# Antibody mutations at a mixed polar and hydrophobic site on a NIPSNAP protein

This site asks a binder to cover hydrophobic side chains, satisfy exposed strand backbone and accommodate acidic and basic residues lying close together. The target is a NIPSNAP domain-containing protein from Mesorhizobium, and the binder is an antibody Fv. All structures and outcomes here are computed, so they are plausible predictions that no measurement has checked.

Target sequence: MIYELRHYVPIEGMKDKMRERFARDSLPLFRKTGIKLMDFWETPDTGEIWYVVEWPSEEAVKKGWEDFVQTPEWKEIAARTEQDGPLSTSRGIVLKRPDFVKSEWPMPLHVPDHQ

Starting design: VH: EVQLVESGGGLVQPGGSLRLSCAASGFKFSSFEMNWVRQAPGKGLEWVGEIQLKVHSSTTHYAESVKGRFTISRDDSKNSLYLQMNSLKTEDTAVYYCARIHGPLMDPLAPARKDQPWGQGTTVTVSS VL: DIVMTQTPLSLSVTPGQPASISCKSSQSVKDNNGFNFLNWVLQKPGQSPQRLIYEASKRASGVPDRFSGSGSGTDFTLKISRVEAEDVGVYYCMQTLELVTFGQGTKLEIK

Computed backbone of the complex, before any changes:
């Protein structure tokens, strides 16, 4: 299994909008589309977001995100929230569990449907 | 509509200074890295430098040929990019373009990555 | 610095015939997620540059489907399936993974 650690830095003034979009739109859509979100955090005070996704292979990372952006749901969300440009910058790092570490995540993160 | 408009070009003597401006419209300027690219007469495109977003401390990087002489700045409240050129040389003679060019900090999910607008350019001539 | 090398540096093509331009980088322009930061840019005579291809193979808005890009890592190709008169100009490959560098340019002419 391959893991992807993603780091999102909100653009000035966009912290709350980025947080709200993750909570209301992105995380529910990850679950609906089968993206395996393993864990999700925010940096205190700065509101930067960090999360881990599990992928079957390195090749699946690029294809997985390309397929995600082609969904009608994401296109509507992005059109509504990014009319003037993106809310954040981001980076991803591809990781593997080294053979000297035997622990795994037991299951993907549960995202509640209702708030 | 997305537009980038350069201004401030002209004739200047070697050793002189000149300040170029780039006015942006039709997109949220503060959300994008910005770049200067130049083209000497009859030559190819040459990257001059970049300036990153405020959240990345507006970090600048320069081509070796201009480092120490040129300074890039931005004013997000005015949707403007600047190039201060000092100690100009005849080899700095070129058309200067501002451009929105996307590097690895650009969110790969963002629709805006499909568009990388260039300005029309402004001409700088350095001759005695 | 990542050096971009284009071949050929000039092409003379009969209208309706295909054209192909190669671009090689001194280092991989593929990021950790597998995205290729390789672009193709066209500068028509008397005009500012315009982007044709981004992420090695994706066409920019309004670019005809006769333009296609391929390749990964260090080796990339731009193909024009049928050259038309409006395709004349200079074609540059441009990497944006580590700062920005251009190839030397390939001048396309109609013969």
């Amino acid at each position: 299994m391959i893991y992807e650690l993603r780091h999102y830095v909100p653009i000035e003034g966009m912290k709350d909008k980025m947080r709200e979009r993750f909570a209301r739109d992105s995380l529910p859509l990850f679950r609906k589309t089968g993206i395996k979100l393993m864990d999700f955090w925010e940096t205190p005070d700065t509101g930067e977001i960090w999360y881990v996704v599990e992928w079957p292979s390195e090749e699946a990372v690029k294809k997985g995100w390309e397929d995600f952006v082609q969904t009608p749901e994401w296109k509507e969300i992005a059109a509504r929230t990014e009319q003037d440009g993106p809310l954040s910058t981001s980076r991803g790092i591809v990781l593997k569990r080294p053979d000297f570490v035997k622990s795994e995540w037991p299951m993907p993160l549960h995202v509640p449907d209702h708030q | 509509e997305v537009q980038l408009v350069e201004s401030g070009g002209g004739l200047v003597q070697p050793g002189g200074s000149l300040r170029l401006s780039c006015a942006a419209s039709g997109f949220k300027f503060s959300s994008f890295e910005m770049n200067w690219v130049r083209q000497a007469p009859g030559k190819g495109l040459e990257w001059v430098g970049e300036i990153q977003l405020k959240v990345h401390s507006s970090t600048t990087h320069y081509a070796e040929s201009v480092k120490g002489r040129f300074t890039i700045s931005r004013d997000d409240s005015k949707n403007s990019l600047y190039l201060q050129m000092n100690s100009l040389k005849t080899e700095d003679t070129a058309v200067y373009y501002c451009a929105r060019i996307h590097g690895p900090l650009m969110d790969p999910l963002a629709p805006a990555r499909k568009d990388q607008p260039w300005g029309q350019g402004t001409t700088v001539t350095v001759s005695s | 610095d990542i050096v971009m090398t284009q071949t050929p540096l000039s092409l003379s093509v009969t209208p309706g015939q295909p054209a192909s331009i190669s671009c090689k980088s001194s280092q991989s322009v593929k990021d950790n997620n597998g995205f290729n930061f390789l672009n193709w840019v066209l500068q028509k005579p008397g005009q500012s540059p315009q982007r044709l291809i981004y992420e090695a193979s994706k066409r920019a808005s309004g670019v005809p489907d006769r333009f296609s890009g391929s390749g990964s890592g260090t080796d990339f190709t731009l193909k024009i399936s049928r050259v038309e008169a409006e395709d004349v100009g200079v074609y540059y490959c441009m990497q944006t993974l580590e700062l920005v560098t251009f190839g030397q340019g390939t001048k396309l002419e109609i013969k």

Numbering is sequential along each chain and follows no antibody scheme. Each step is compared with the working design, the best variant so far.

## The heavy-chain loops and their light-chain neighbor

Step 1 combines heavy-chain F32W and V55L and is predicted to weaken binding greatly. In the working design, F32 in CDR-H1 rests on target G85 and P86, and V55 in CDR-H2 lies against target V9 and I11. The variant cannot be placed reliably, so its contacts are unknown. Either larger side chain may fit poorly, and neither is kept.

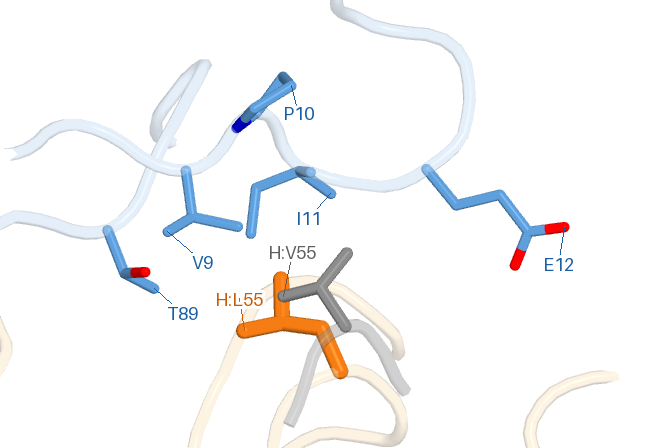
Heavy-chain V55L, with the old side chain in gray, the new one in orange and target V9, P10, I11, E12 and T89 in blue. Throughout, dashed lines are the polar contacts of just the one model drawn; only those that persist from model to model count as bonds in the text.

Step 2, heavy-chain P108W, is computed to be unfavorable. This CDR-H3 proline only grazes target R6 and S90, and the variant has no dependable binding geometry. The indole may be too bulky for the space, so proline stays.

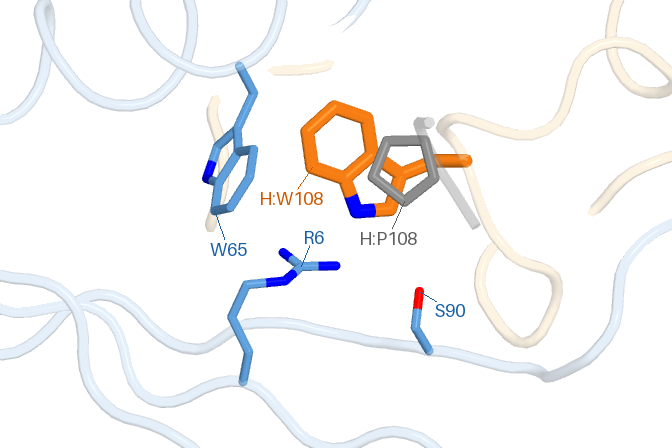
Heavy-chain P108W beside target R6, W65 and S90.

Step 3 pairs heavy-chain D107T with light-chain F35L and is predicted to destabilize the complex severely. D107 in CDR-H3 sits near the like charge of target E82, while F35 in CDR-L1 leans on target K62. Any relief of repulsion seems outweighed, perhaps by losing the aromatic ring or another role of the aspartate. No trustworthy structure separates these possibilities, and both mutations are dropped.

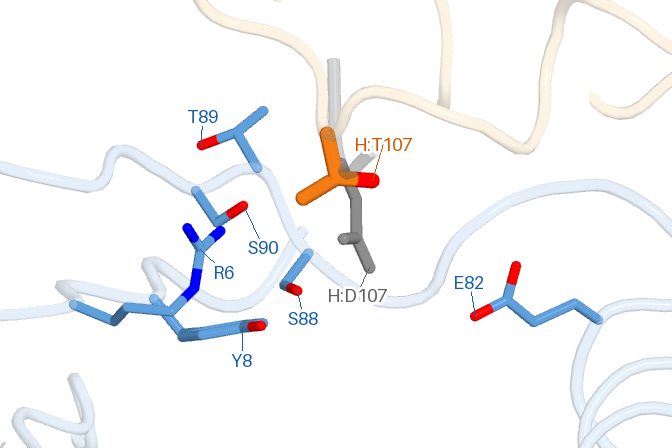
Heavy-chain D107T, overlaid on the earlier design's pose, with target R6, Y8, E82 and S90.

In step 4, heavy-chain H56V and L105S are computed to be highly unfavorable. H56 in CDR-H2 touches target V9 and T89 and hydrogen bonds to T89, which a valine side chain cannot do. L105 in CDR-H3 pairs backbone to backbone with target S90. Serine could keep that bond in principle, but the variant's placement is uncertain. The working design is unchanged.

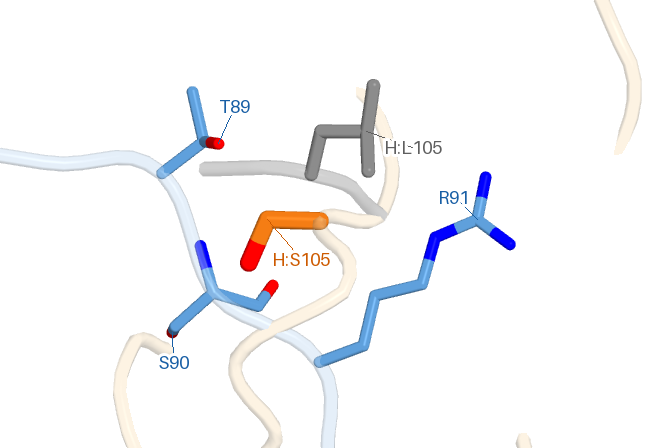
Heavy-chain L105S, overlaid on the earlier design's pose, with target T89, S90 and R91.

Step 5, heavy-chain V55I alone, is predicted to weaken binding. Isoleucine is only one carbon larger than the valine that meets target V9 and I11, yet no convincing complex emerges. Together with step 1, this suggests little spare room, and valine remains.

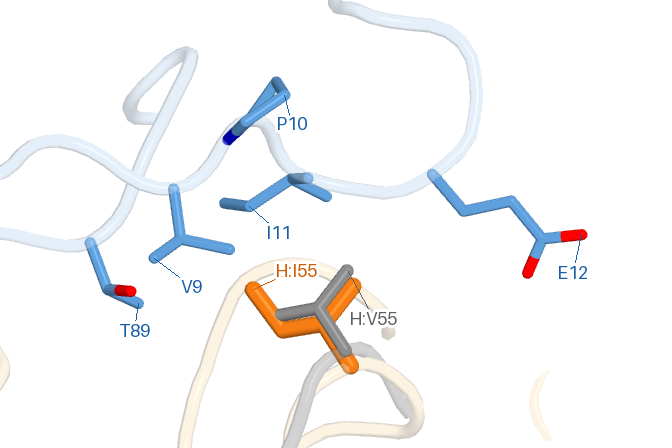
Heavy-chain V55I near target V9, P10, I11, E12 and T89.

Heavy-chain L105Y and A110N, in step 6, are predicted to destabilize the complex sharply. Beforehand, L105 bonds to the target S90 backbone, and A110 in CDR-H3 just brushes target E82 and P86. Both replacements are bigger and might displace the loop, although their contacts cannot be established. Neither is carried forward.

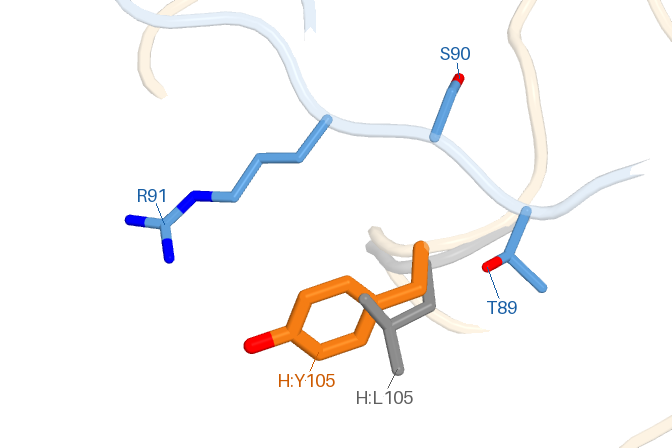
Heavy-chain L105Y alongside target T89, S90 and R91.

Step 7 introduces heavy-chain P104Y and light-chain F35Y, a pair computed to be unfavorable. P104 in CDR-H3 hardly reaches target S90, and F35 lies on target K62. Losing proline's rigidity or adding a hydroxyl to the ring could be costly, but the modelled arrangement is too uncertain to say which. The starting design remains the working design.

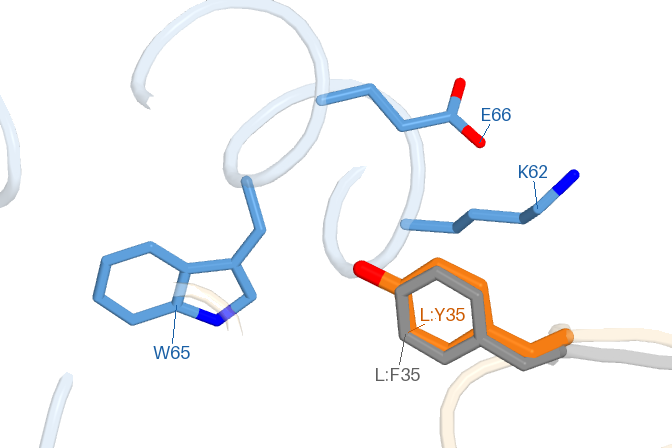
Light-chain F35Y with target K62, W65 and E66.

## CDR-L1 at the target's strands

Step 8, light-chain N33E, is predicted to strengthen binding greatly. The asparagine hydrogen bonds to target E4 and touches V61 and G92. Glutamate keeps the latter contacts, packs against target E4 and V94, and forms a salt bridge with target R6. That bridge plausibly outweighs the like charge of nearby E4. Elsewhere, heavy-chain P108 settles against target R6, and light-chain N32 gains a hydrogen bond to the target V94 backbone. N33E enters the working design.

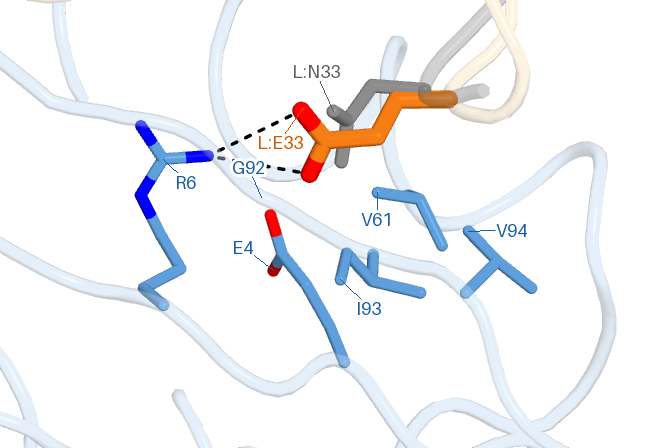
Light-chain N33E among target E4, R6, V61, G92, I93 and V94.

## CDR-H3 between the strands and helices

In step 9, heavy-chain P108L and light-chain N36D are predicted to stabilize the complex. L108 retains the contact with target R6 and extends to target W65, while heavy-chain D107 now touches and hydrogen bonds to target S90. Light-chain position 36 makes no persistent target contact as either residue. Leucine's added hydrophobic contact is therefore the likelier explanation, though an indirect effect of N36D is possible. Both mutations are kept.

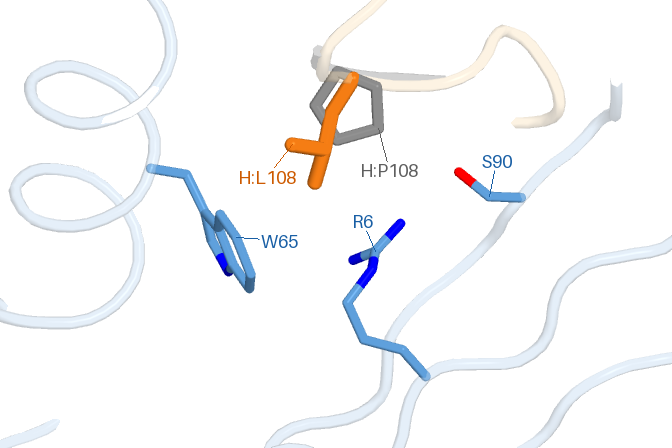
Heavy-chain P108L beside target R6, W65 and S90.

Step 10, heavy-chain L109T with A110S, is computed to be favorable. Threonine preserves leucine's contacts with target W65, F68, V69 and W74, including the backbone hydrogen bond to W74. Serine's hydroxyl bonds to target E82, which alanine only skimmed. Heavy-chain D107 gains a salt bridge with target R21, and heavy-chain S31 meets target I11. Some packing is lost, between heavy-chain D107 and target S90 and between light-chain E33 and target E4 and V94. The new polar pairings may more than compensate, but the credit cannot be divided. Both mutations join the working design.

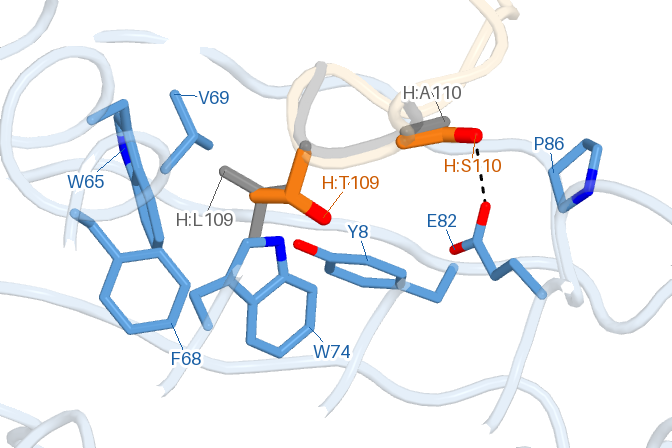
Heavy-chain L109T and A110S with target W65, F68, V69, W74, E82 and P86.

## CDR-H3 and the surrounding loops

Step 11 makes heavy-chain K54S and L108I and leaves predicted binding about the same. Serine in CDR-H2 gives up lysine's salt bridge with target E12, while isoleucine still reaches target R6 and W65. Light-chain N32 adds a hydrogen bond to the target G92 backbone, and light-chain E33 regains its packing with target E4 and V94. Gains may offset the loss, or the bridge may contribute little. K54 and L108 stay.

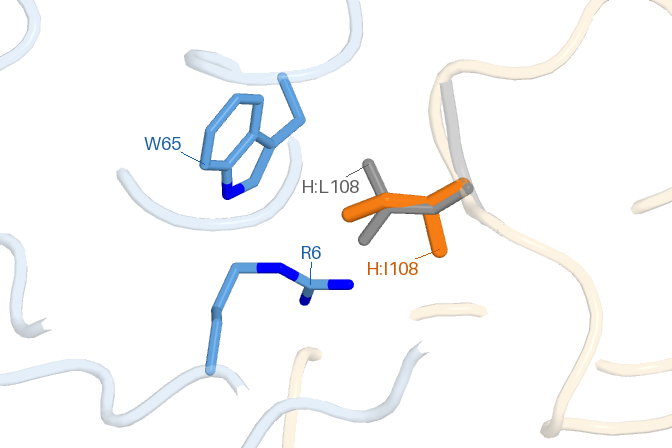
Heavy-chain L108I next to target R6 and W65.

Heavy-chain P104Q and light-chain E33Y, in step 12, are predicted to weaken binding. Q104 rests on target R91, which proline scarcely reached. Y33 spreads over target E4, V61, G92, I93 and V94 and bonds to the G92 and I93 backbone, but the salt bridge with R6 disappears. Hydrogen bonds from heavy-chain D107 to target S90 and from light-chain N32 to target V94 also go. Broader coverage apparently fails to replace these polar interactions, although P104Q may share the cost. Both are discarded.

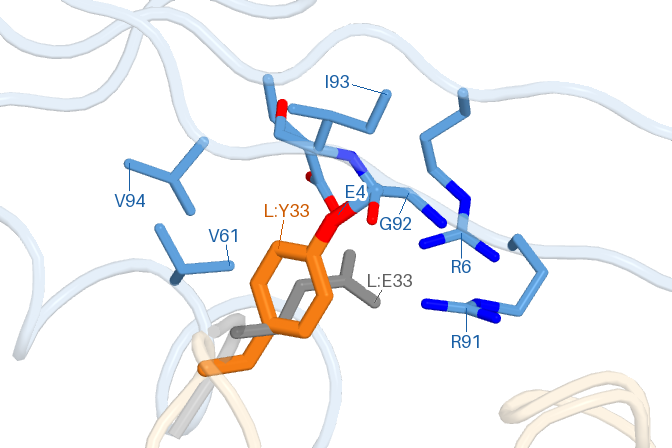
Light-chain E33Y among target E4, R6, V61, G92, I93 and V94.

Step 13, heavy-chain S110I with light-chain F35Y, is computed to be strongly unfavorable. Isoleucine lacks the hydroxyl that bonds to target E82, and tyrosine alters the ring lying on target K62. A bulky nonpolar group beside a carboxylate is a plausible liability, but there is no reliable complex to inspect, and F35Y also features in the unfavorable step 7. Neither is retained.

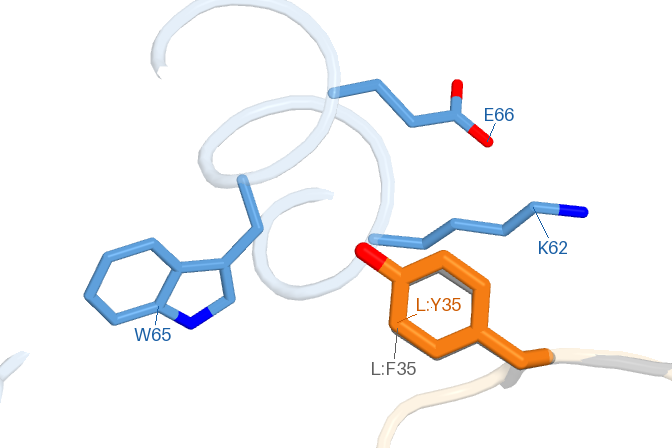
Light-chain F35Y near target K62, W65 and E66.

Step 14, heavy-chain F32Y, is computed to be roughly neutral. Tyrosine keeps the contact with target P86 but loses G85. Light-chain N32 trades packing against target I93 for a hydrogen bond to the target G92 backbone. The hydroxyl seems tolerated without benefit, so F32 stays.

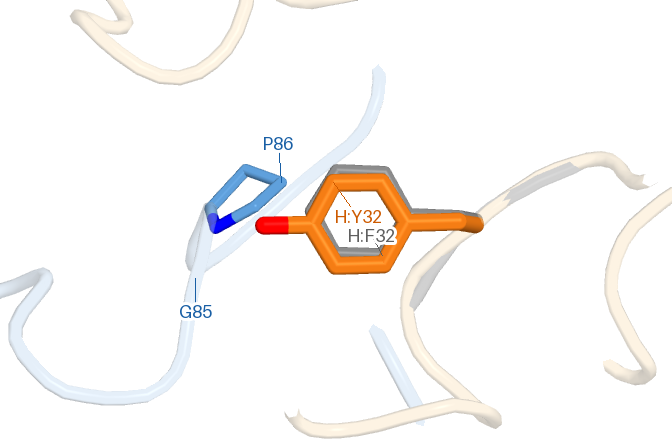
Heavy-chain F32Y beside target G85 and P86.

## The whole interface

The best design is the one from step 10, carrying heavy-chain P108L, L109T and A110S and light-chain N33E and N36D. It is predicted to bind far more strongly than the start, and its interface is modelled with confidence.

Final design: VH: EVQLVESGGGLVQPGGSLRLSCAASGFKFSSFEMNWVRQAPGKGLEWVGEIQLKVHSSTTHYAESVKGRFTISRDDSKNSLYLQMNSLKTEDTAVYYCARIHGPLMDLTSPARKDQPWGQGTTVTVSS VL: DIVMTQTPLSLSVTPGQPASISCKSSQSVKDNEGFDFLNWVLQKPGQSPQRLIYEASKRASGVPDRFSGSGSGTDFTLKISRVEAEDVGVYYCMQTLELVTFGQGTKLEIK

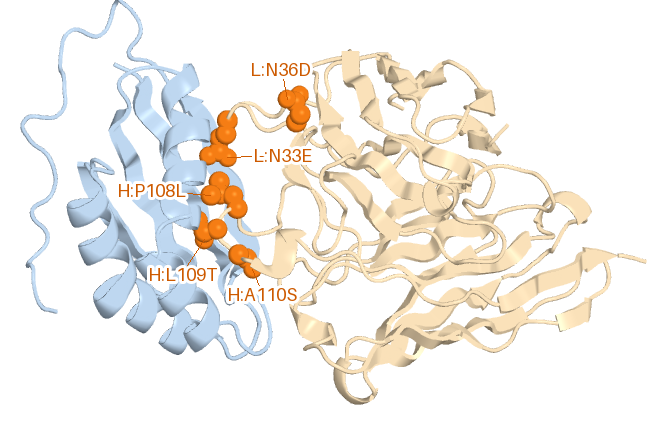
The final complex, with the target in pale blue, the binder in pale orange and side chains that differ from the start as orange spheres.

The predictions favor a glutamate at light-chain 33, paired with target R6, which is the only gain traced to a single mutation. In heavy-chain CDR-H3, they favor a medium aliphatic side chain at 108 against target R6 and W65, and threonine at 109 in the aromatic patch together with a small hydrogen-bond donor at 110 for target E82. The best design also retains heavy-chain H56, L105 and D107 along target T89 and S90, and light-chain F35 on target K62. Replacing these is computed to be unfavorable, though always in pairs that obscure individual effects.

Heavy-chain 32 accepts phenylalanine or tyrosine, and the heavy-chain K54 salt bridge may be dispensable. The predictions argue against enlarging heavy-chain V55 or placing tryptophan at heavy-chain 108 and, less directly, against trading the polar partners of target R6 and E82 for bulk.